The target is the phage tail assembly chaperone protein (E, or 41 or 14), with this sequence: MAYQIEVKQIKPFPVAEFEVTVSGKTQTTHIVSLEESYFKKLTEGRITAEKLVYLSFEFLLDREPNTSILKRFNLREINHYFPEYENEIVTMF

The starting antibody Fv, numbered sequentially along each chain, is: VH: EVQLVQSGGGLVQPGRSLRLSCTASGFTFSFYPMSWVRQAPGKGLEWVGFIGSKALDYTTEYAASVKGRFTISRDDSKSIAYLQMNSLKTEDTAVYYCTRVSGVSSYWGQGTLVTVSS VL: DVVMTQSPLSLPVTPGEPASISCRSSQSLLRSDGKSYLDWYLQKPGQSPQLLIYLVSKRYSGVPDRFSGSGSGTDFTLKISRVEAEDVGVYYCMQSTYGGILTFGPGTKVDIK

This is the structural model for those sequences.
């Protein structure tokens, strides 16, 4: 149930990439891509991209174990699997 | 399944202090911002303040009516949110609710009455 | 600061008749995602507030379809197509567009006459 999440940006905008390490019963690593337009759409600049990715992993880990999270995905894909994602995440900041 | 259970209210004289507690269960408390909302007798709902999650570095915001007198804090290891109320005034008399309001969900504690009276 | 207003403040209704409540915000509640973060709550006598409608028009889980919401930007409406006895209480609009700051309207008391 308790996870530690580390987010490291490994590629800059306009299509940023983040290496996310999740430590729980097992450790998993994920590569998350993020377009600048989607980042600005969700955050309006109120938080950093790293914080958005961090919050997004908290959202995912509240719903599924880290071993079920895709190894590589684009952040916008979360809303396809969890339709409430965009509405919930924007109220967290 | 989500529960917010409040404690700590009561009758207190003006100028005194009181701390309210809100114990969370049924969700991962540390992931969510928490808010306090109050309702004076016969009046509407008034937002009191907010504390961010760890991801937001526990930032706080307060309504102007309480800023400088009230402090919101949290203990993620115990899943408890706190409202420390100092320099209480008669106009602070209200039922105080802790809430988790986020996007598509809304969870409220049962409310705790605070009466500030001589 | 966002100011929320509601009209009417008191709404006596006859059971089975429709009811309509207006909410107005001093600032746009529209975010860059194209959505307005305007919610409606019902506080029944002696109870905590309960969510009815979120994102202007989406019914929360378990809310009957006689409740509907509409509006955009600064003007919003809650409608009850047929008021029932259990609908008595105070209705609040609430904005959450601006981060963790919540702003409630003054409330509309709906009562059976």
């Amino acid at each position: 149930m308790a996870y530690q999440i580390e987010v490291k940006q490994i590629k800059p905008f306009p299509v940023a990439e983040f290496e996310v390490t999740v430590s729980g019963k097992t450790q998993t690593t994920h590569i998350v891509s993020l377009e600048e337009s989607y980042f600005k759409k969700l955050t309006e600049g109120r938080i950093t991209a790293e914080k958005l990715v961090y919050l997004s992993f908290e959202f995912l880990l509240d719903r599924e174990p880290n071993t079920s999270i895709l190894k590589r995905f684009n952040l916008r894909e979360i809303n396809h699997y969890f339709p409430e994602y965009e509405n919930e995440i924007v109220t967290m900041f | 399944e989500v529960q917010l259970v409040q404690s700590g209210g009561g009758l207190v004289q003006p100028g005194r202090s009181l701390r309210l507690s809100c114990t969370a269960s049924g969700f991962t408390f540390s992931f969510y911002p928490m808010s306090w909302v109050r309702q004076a007798p016969g009046k509407g709902l008034e937002w009191v303040g907010f504390i961010g999650s760890k991801a937001l570095d526990y930032t706080t915001e307060y309504a102007a009516s309480v800023k400088g007198r009230f402090t919101i804090s949290r203990d993620d290891s115990k899943s408890i949110a706190y409202l420390q109320m100092n320099s209480l005034k008669t106009e602070d008399t209200a039922v105080y609710y802790c809430t988790r309001v986020s996007g598509v969900s809304s969870y409220w504690g049962q409310g705790t009455l605070v009466t500030v009276s001589s | 600061d966002v100011v929320m207003t509601q009209s009417p403040l008191s709404l006596p209704v006859t059971p089975g008749e429709p009811a309509s409540i207006s909410c107005r915000s001093s600032q746009s509640l529209l975010r860059s995602d194209g959505k307005s973060y305007l919610d409606w709550y019902l506080q029944k006598p002696g109870q905590s507030p309960q969510l009815l409608i979120y994102l202007v028009s989406k019914r929360y889980s378990g809310v009957p379809d006689r409740f509907s919401g509409s509006g955009s930007g600064t003007d919003f409406t809650l409608k009850i197509s047929r008021v029932e006895a259990e609908d008595v209480g105070v209705y609040y609009c609430m904005q959450s567009t601006y981060g963790g700051i919540l702003t409630f309207g003054p409330g509309t008391k709906v009562d059976i006459k």

Nothing here is measured; all structures and effects on binding are predicted.

## Variant 1

What does VL I101->R do in CDR-L3? Predicted affinity is about level with the starting design, which remains the reference for comparison. Neither isoleucine nor arginine keeps a contact with the target, which probably explains the indifference.

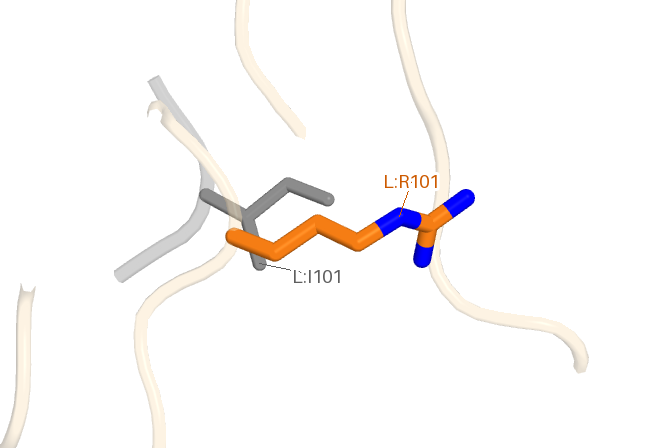
VL I101->R, with the old side chain gray and the new one orange; target residues, otherwise blue, are too distant to appear. Each close-up shows one of several predicted models, with close polar atoms joined by dashes; the text goes by what most predictions agree on, which may be fewer bonds.

## Variant 2

How does VH F31->K fare in CDR-H1? It is predicted to bind worse. The phenylalanine rests against target E58 and D62. Lysine still touches E58, hydrogen-bonds to its backbone and forms a salt bridge with D62, but VH A55 loses target Y54 and VL L55 loses target N87. Matching charges apparently fails to repay the lost packing.

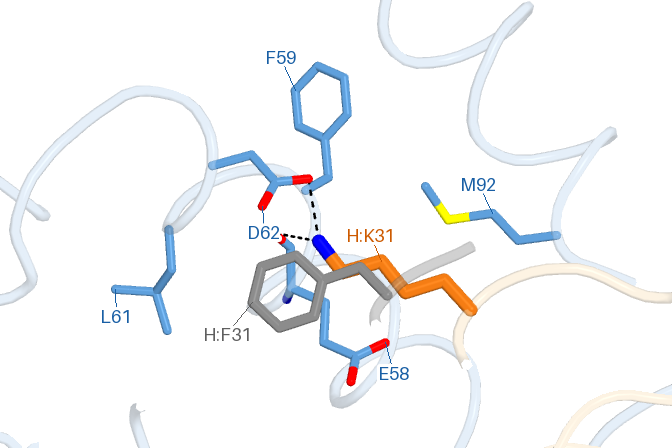
VH F31->K beside target E58 and D62.

## Variant 3

What follows from VL K35->Q in CDR-L1? Predicted affinity holds about steady, and the reference stays. Lysine hydrogen-bonds to target N87, whereas glutamine only grazes it. VL Y37 gains its own hydrogen bond to N87, which may compensate.

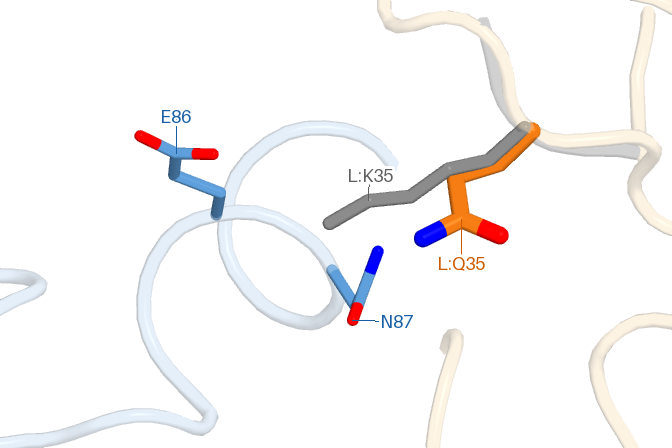
VL K35->Q near target E86 and N87.

## Variant 4

What happens with VH G103->Q in CDR-H3? Predicted affinity falls sharply. The glycine's backbone hydrogen-bonds to target T91, but with glutamine the antibody cannot be placed reliably. A backbone this close to the target may leave little room for a side chain.

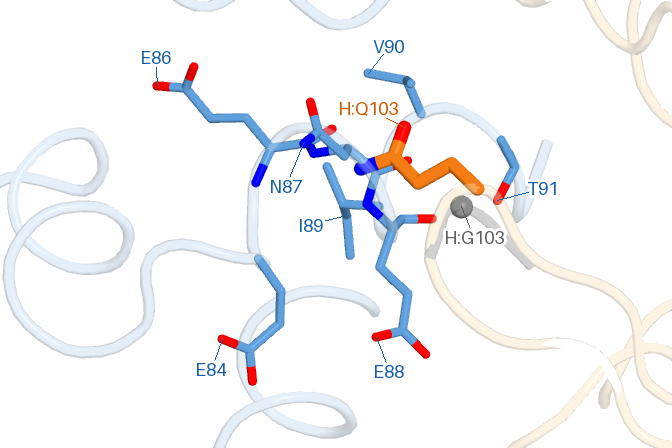
VH G103->Q overlaid on the reference pose, near target N87, E88 and T91.

## Variant 5

And VH G103->Y at the same position? It is predicted to bind far worse. No dependable pose emerges, so the fate of the bond to target T91 is unknown. With both a flexible amide and an aromatic ring disfavored, glycine's small size or backbone freedom probably matters.

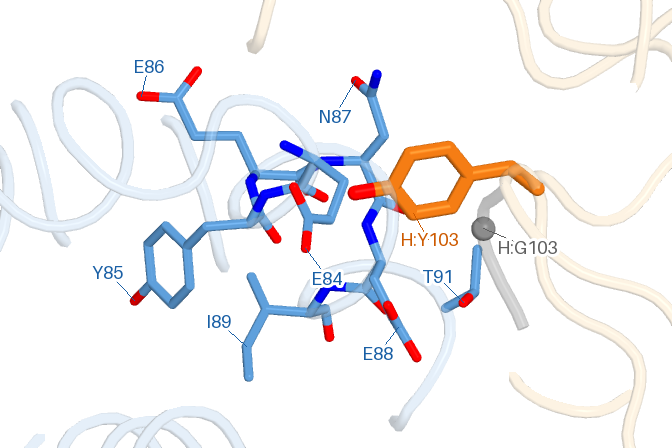
VH G103->Y overlaid on the reference pose, near target N87, E88 and T91.

## Variant 6

What is the effect of VH Y32->N + VL R31->W + VL L55->D? The combination is predicted to be very damaging. In the reference, these CDR-H1, L1 and L2 residues respectively touch target M92, hydrogen-bond to the backbone of target L42 and lie against target N87. The variant's placement is too uncertain to reveal new contacts, and no single change can be blamed.

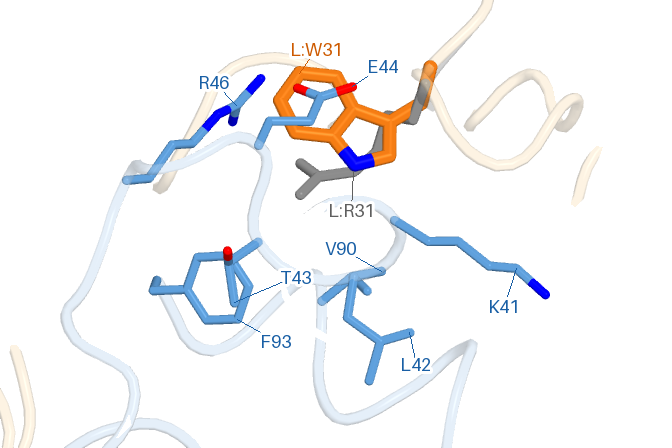
VL R31->W overlaid on the reference pose, near target L42, E44 and R46.

## Variant 7

How does CDR-H3 respond to VH S102->D? Predicted affinity is much lower. Serine only brushes target E88 and T91. Aspartate makes a backbone hydrogen bond to T91 but also presses against E88, and repulsion between the two negative charges is the likely cost.

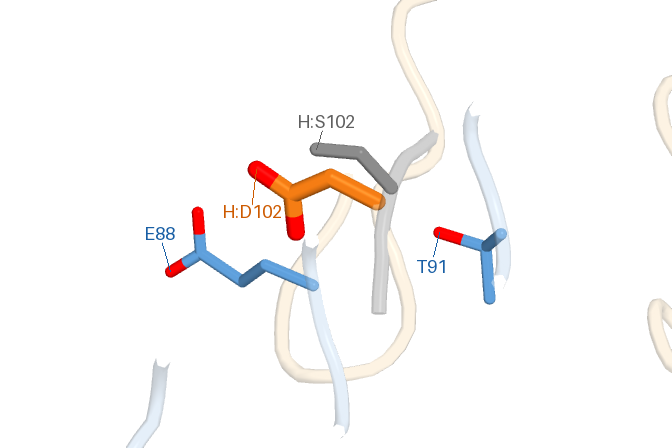
VH S102->D with target E88 and T91.

## Variant 8

What about VH S102->G? Predicted affinity rises, and this variant becomes the reference. The faint contact with target E88 disappears, while that with T91 remains. No new contact explains the gain, though glycine may let the loop settle more comfortably.

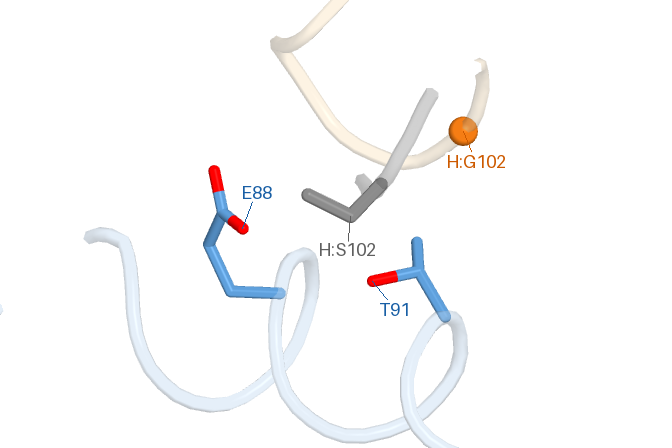
VH S102->G with target E88 and T91.

## Variant 9

What does VH S105->K do further along CDR-H3? It is predicted to be advantageous and is carried forward. Serine has no lasting target contact, while lysine just reaches target E88. A positive charge near this acid plausibly helps even without a salt bridge of its own. Elsewhere, VH A55 loses contact with target L55.

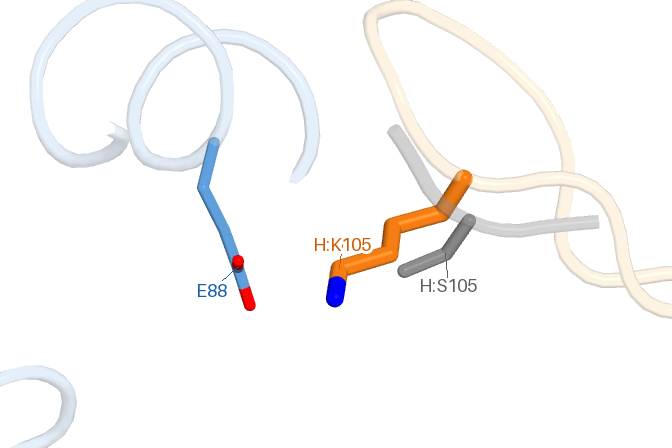
VH S105->K near target E88.

## Variant 10

How does VL R31->K + VL S32->F + VL K35->Y compare with the reference? It is far inferior by the score. The original CDR-L1 residues supply a hydrogen-bond network: VL R31 to the backbone of target L42, VL S32 to target E44 and the K40 and K41 backbones, and VL K35 to target N87. The variant has no trustworthy pose. Disruption of this network is a reasonable guess, but the changes cannot be separated.

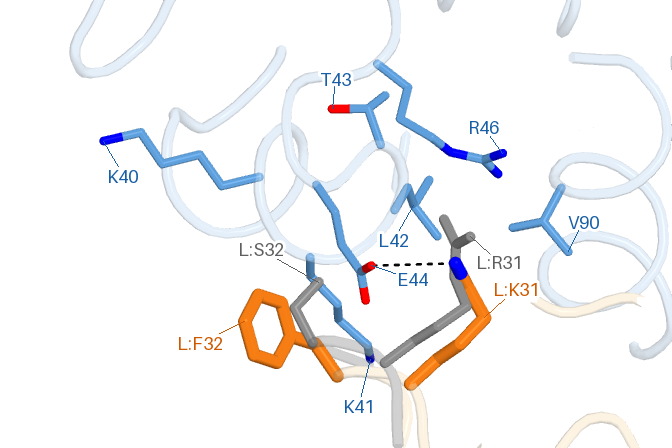
VL S32->F + VL R31->K near target K40, K41, L42 and E44.

## Variant 11

What comes of VH F31->L + VH A55->V + VL R31->F? Predicted affinity falls steeply. At VH 31, leucine keeps target E58 but loses D62. At VH 55 in CDR-H2, valine retains the backbone hydrogen bond to target K51 and lies against target K51 and L55 instead of Y54.

At VL 31, phenylalanine touches target E44, R46 and V90. It removes a positive charge from beside R46, but also the hydrogen bond to target L42. Any of these losses could contribute.

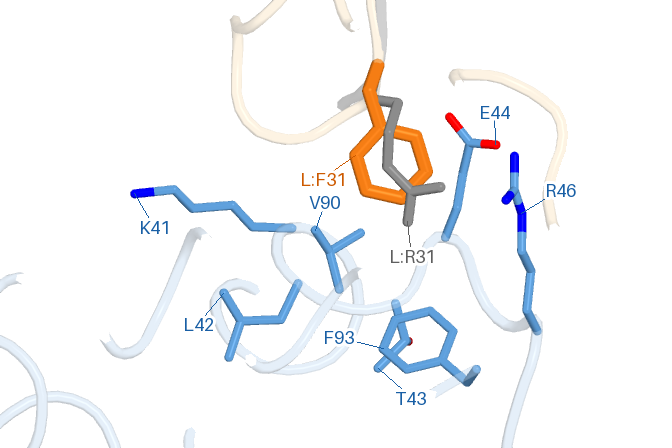
VL R31->F among target L42, E44, R46 and V90.

## Variant 12

What does VH V101->N + VL G100->L + VL I101->R do to the CDR3 loops? It is predicted to bind better, and all three changes enter the reference. None of the old residues holds a target contact. Now VL L100 packs against target F93, VH N101 grazes target T91, and VL R101 still has no steady partner.

Elsewhere, VH G103 recovers its backbone bond to target T91, which had lapsed in the reference, while VH A55 gains packing with target L55 and VL K35 with target N87. VH Y32 and VH R100 lose their interactions with target E88. Leucine against an aromatic ring is an appealing hydrophobic explanation, though this variant does not isolate it.

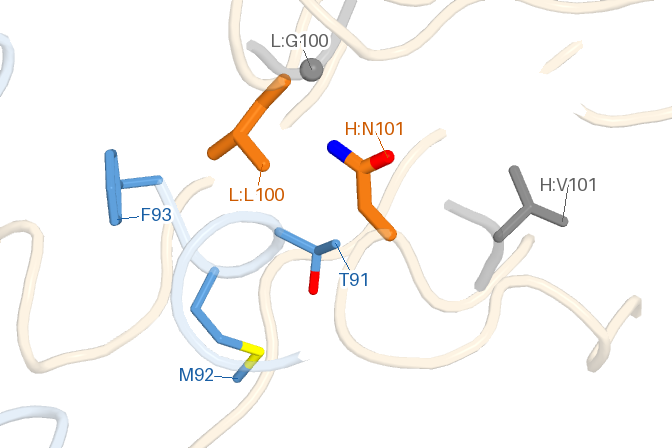
VL G100->L + VH V101->N with target T91, M92 and F93.

## Variant 13

How does VL D33->T fare in CDR-L1? It is predicted to be tolerated, with no clear gain, and is not kept. Threonine preserves the contact with target K41 and adds L42. VL R31 trades packing with target E44 for V90, VL Y37 engages target N87, and VL S32 gives up some contact with target K40 and K41. These shifts seem to cancel.

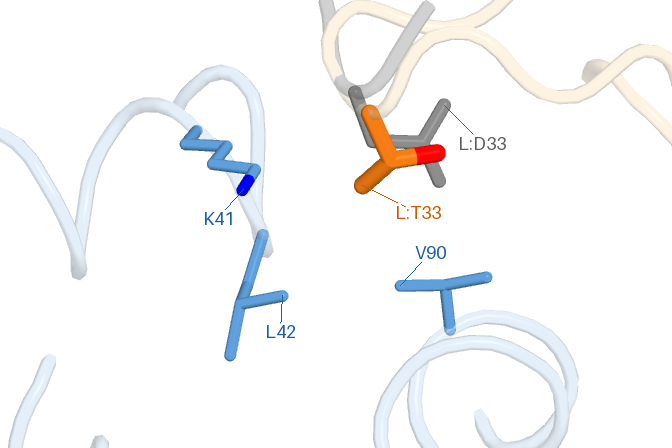
VL D33->T beside target K41, L42 and V90.

## Variant 14

What results from VL S32->R + VL Y98->K + VL G99->A? Predicted affinity is far lower. Arginine lies against target K40, K41 and E44 and keeps its backbone bond to E44, but serine's side-chain hydrogen bonds vanish. In CDR-L3, lysine skims target R46 as tyrosine does, and alanine contacts target T91 where glycine brushes R46 and F93. VL K35 and Y37 lose some packing, while VH V104 gains some. The missing serine hydroxyl is a plausible cause, although the other changes may share the blame.

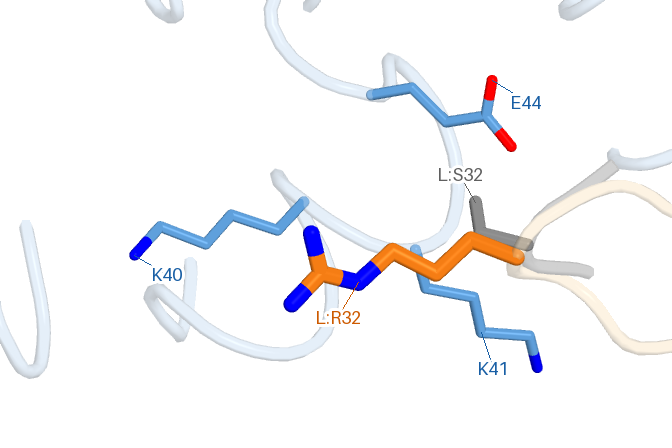
VL S32->R with target K40, K41 and E44.

## Variant 15

What does VH K54->F do in CDR-H2? Predicted affinity is essentially unchanged, so the reference stands. Lysine lightly touches target Q4 and Y54, and phenylalanine settles against Y54. An added aromatic contact need not bring a net benefit.

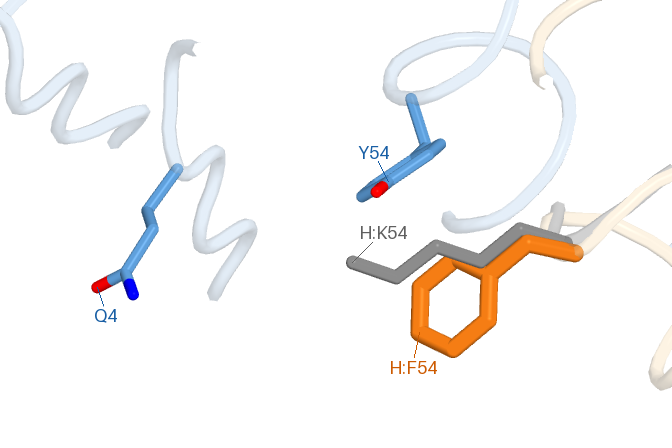
VH K54->F near target Q4 and Y54.

## Variant 16

How does CDR-L3 respond to VL Y98->H? The variant is about equal by the score and is not carried forward. A glancing contact with target R46 becomes a backbone hydrogen bond. VL T97 already bonds to R46, so another link may add little.

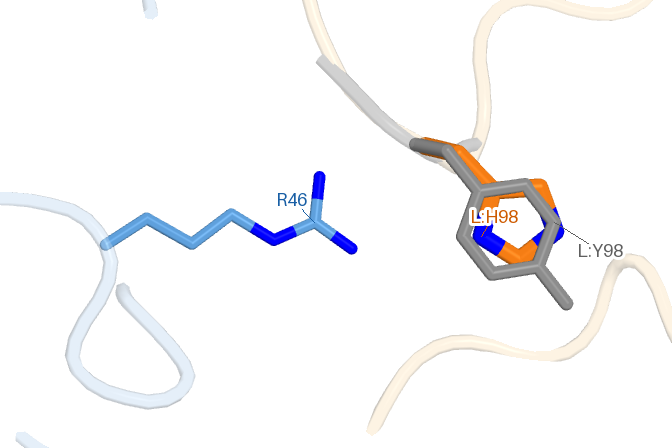
VL Y98->H beside target R46.

## Variant 17

What happens with VL L100->D in the same loop? It is predicted to bind worse. Leucine's contact with target F93 is lost, and aspartate finds no stable partner. VH Y32 and R100 regain target E88, but VH G103 loses its bond to target T91, and VL K35 and Y37 lose packing with target N87 and T91, respectively. This single change supports a preference for a hydrophobic side chain over an acid beside F93.

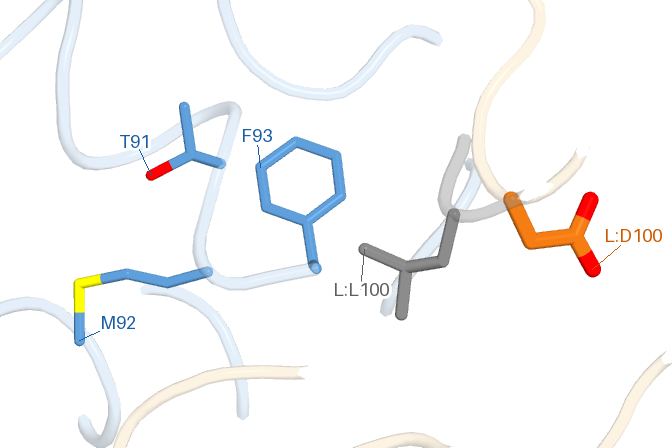
VL L100->D near target T91, M92 and F93.

## Variant 18

What is the effect of VH G102->R + VH G103->D + VL T97->A? Predicted affinity falls. Arginine makes firmer contact with target T91 than glycine does, but aspartate loses the neighboring backbone bond to it. Alanine preserves the bond to target R46, which runs through the antibody's backbone. VH K105 also ends up near the like charge of target R63, and VL K35 and Y37 lose packing. A displaced CDR-H3 could account for this, though no change is isolated.

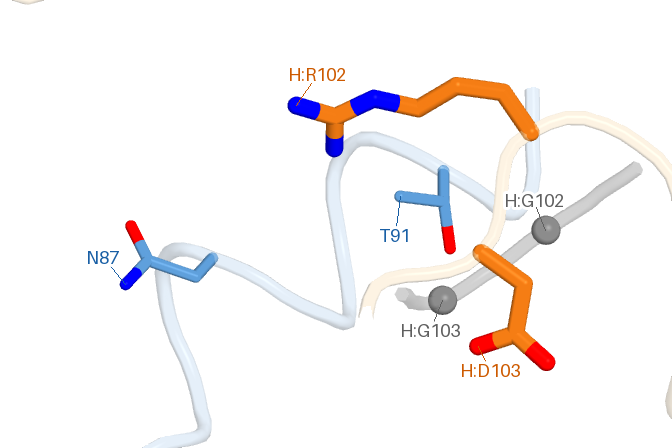
VH G102->R + VH G103->D near target N87 and T91, with the reference antibody overlaid on the new pose.

## The resulting design

The best design is variant 12, carrying VH V101->N + VH S102->G + VH S105->K + VL G100->L + VL I101->R. It is predicted to bind far better than the start, with a confidently modelled interface.

Its sequence is: VH: EVQLVQSGGGLVQPGRSLRLSCTASGFTFSFYPMSWVRQAPGKGLEWVGFIGSKALDYTTEYAASVKGRFTISRDDSKSIAYLQMNSLKTEDTAVYYCTRNGGVKSYWGQGTLVTVSS VL: DVVMTQSPLSLPVTPGEPASISCRSSQSLLRSDGKSYLDWYLQKPGQSPQLLIYLVSKRYSGVPDRFSGSGSGTDFTLKISRVEAEDVGVYYCMQSTYGLRLTFGPGTKVDIK

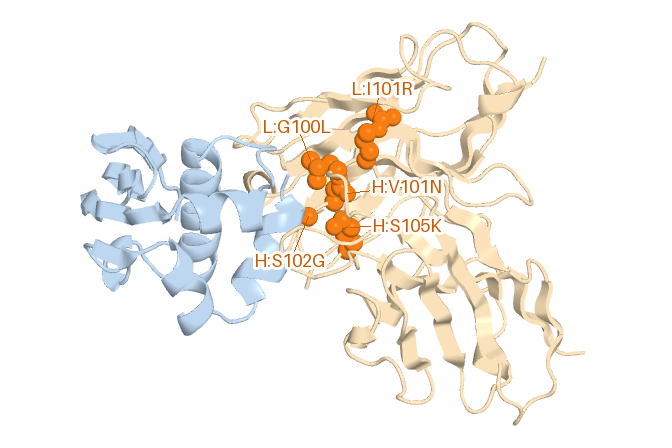
The whole final complex, with the target pale blue, the antibody pale orange and side chains that differ from the start as orange spheres.

## What the target wants

The predictions favor hydrophobic or aromatic side chains around the end of the target sequence, with VH Y32 and P33 against target M92, and VH L56 and VL L100 against target F93. Beside target T91 they favor glycines at VH 102 and 103, and near target E88 a lysine at VH 105.

Along target K40 to E44, they favor keeping the hydrogen bonds of VL R31 and S32, although that evidence comes from combined changes. Against target E58 and D62, phenylalanine at VH 31 is preferred to lysine. The modelled interface also rests on VH T28 bonding to target D62, VH A55 and D57 holding target K51, and VL T97 bonding to target R46, none of them tested alone. VL 33, 35, 98 and 101 and VH 54 each accept the one substitution tried.

The predictions argue against large side chains at VH 103, acids at VH 102 or VL 100, and, less certainly, aromatic residues at VL 31 or bulky ones at VL 32.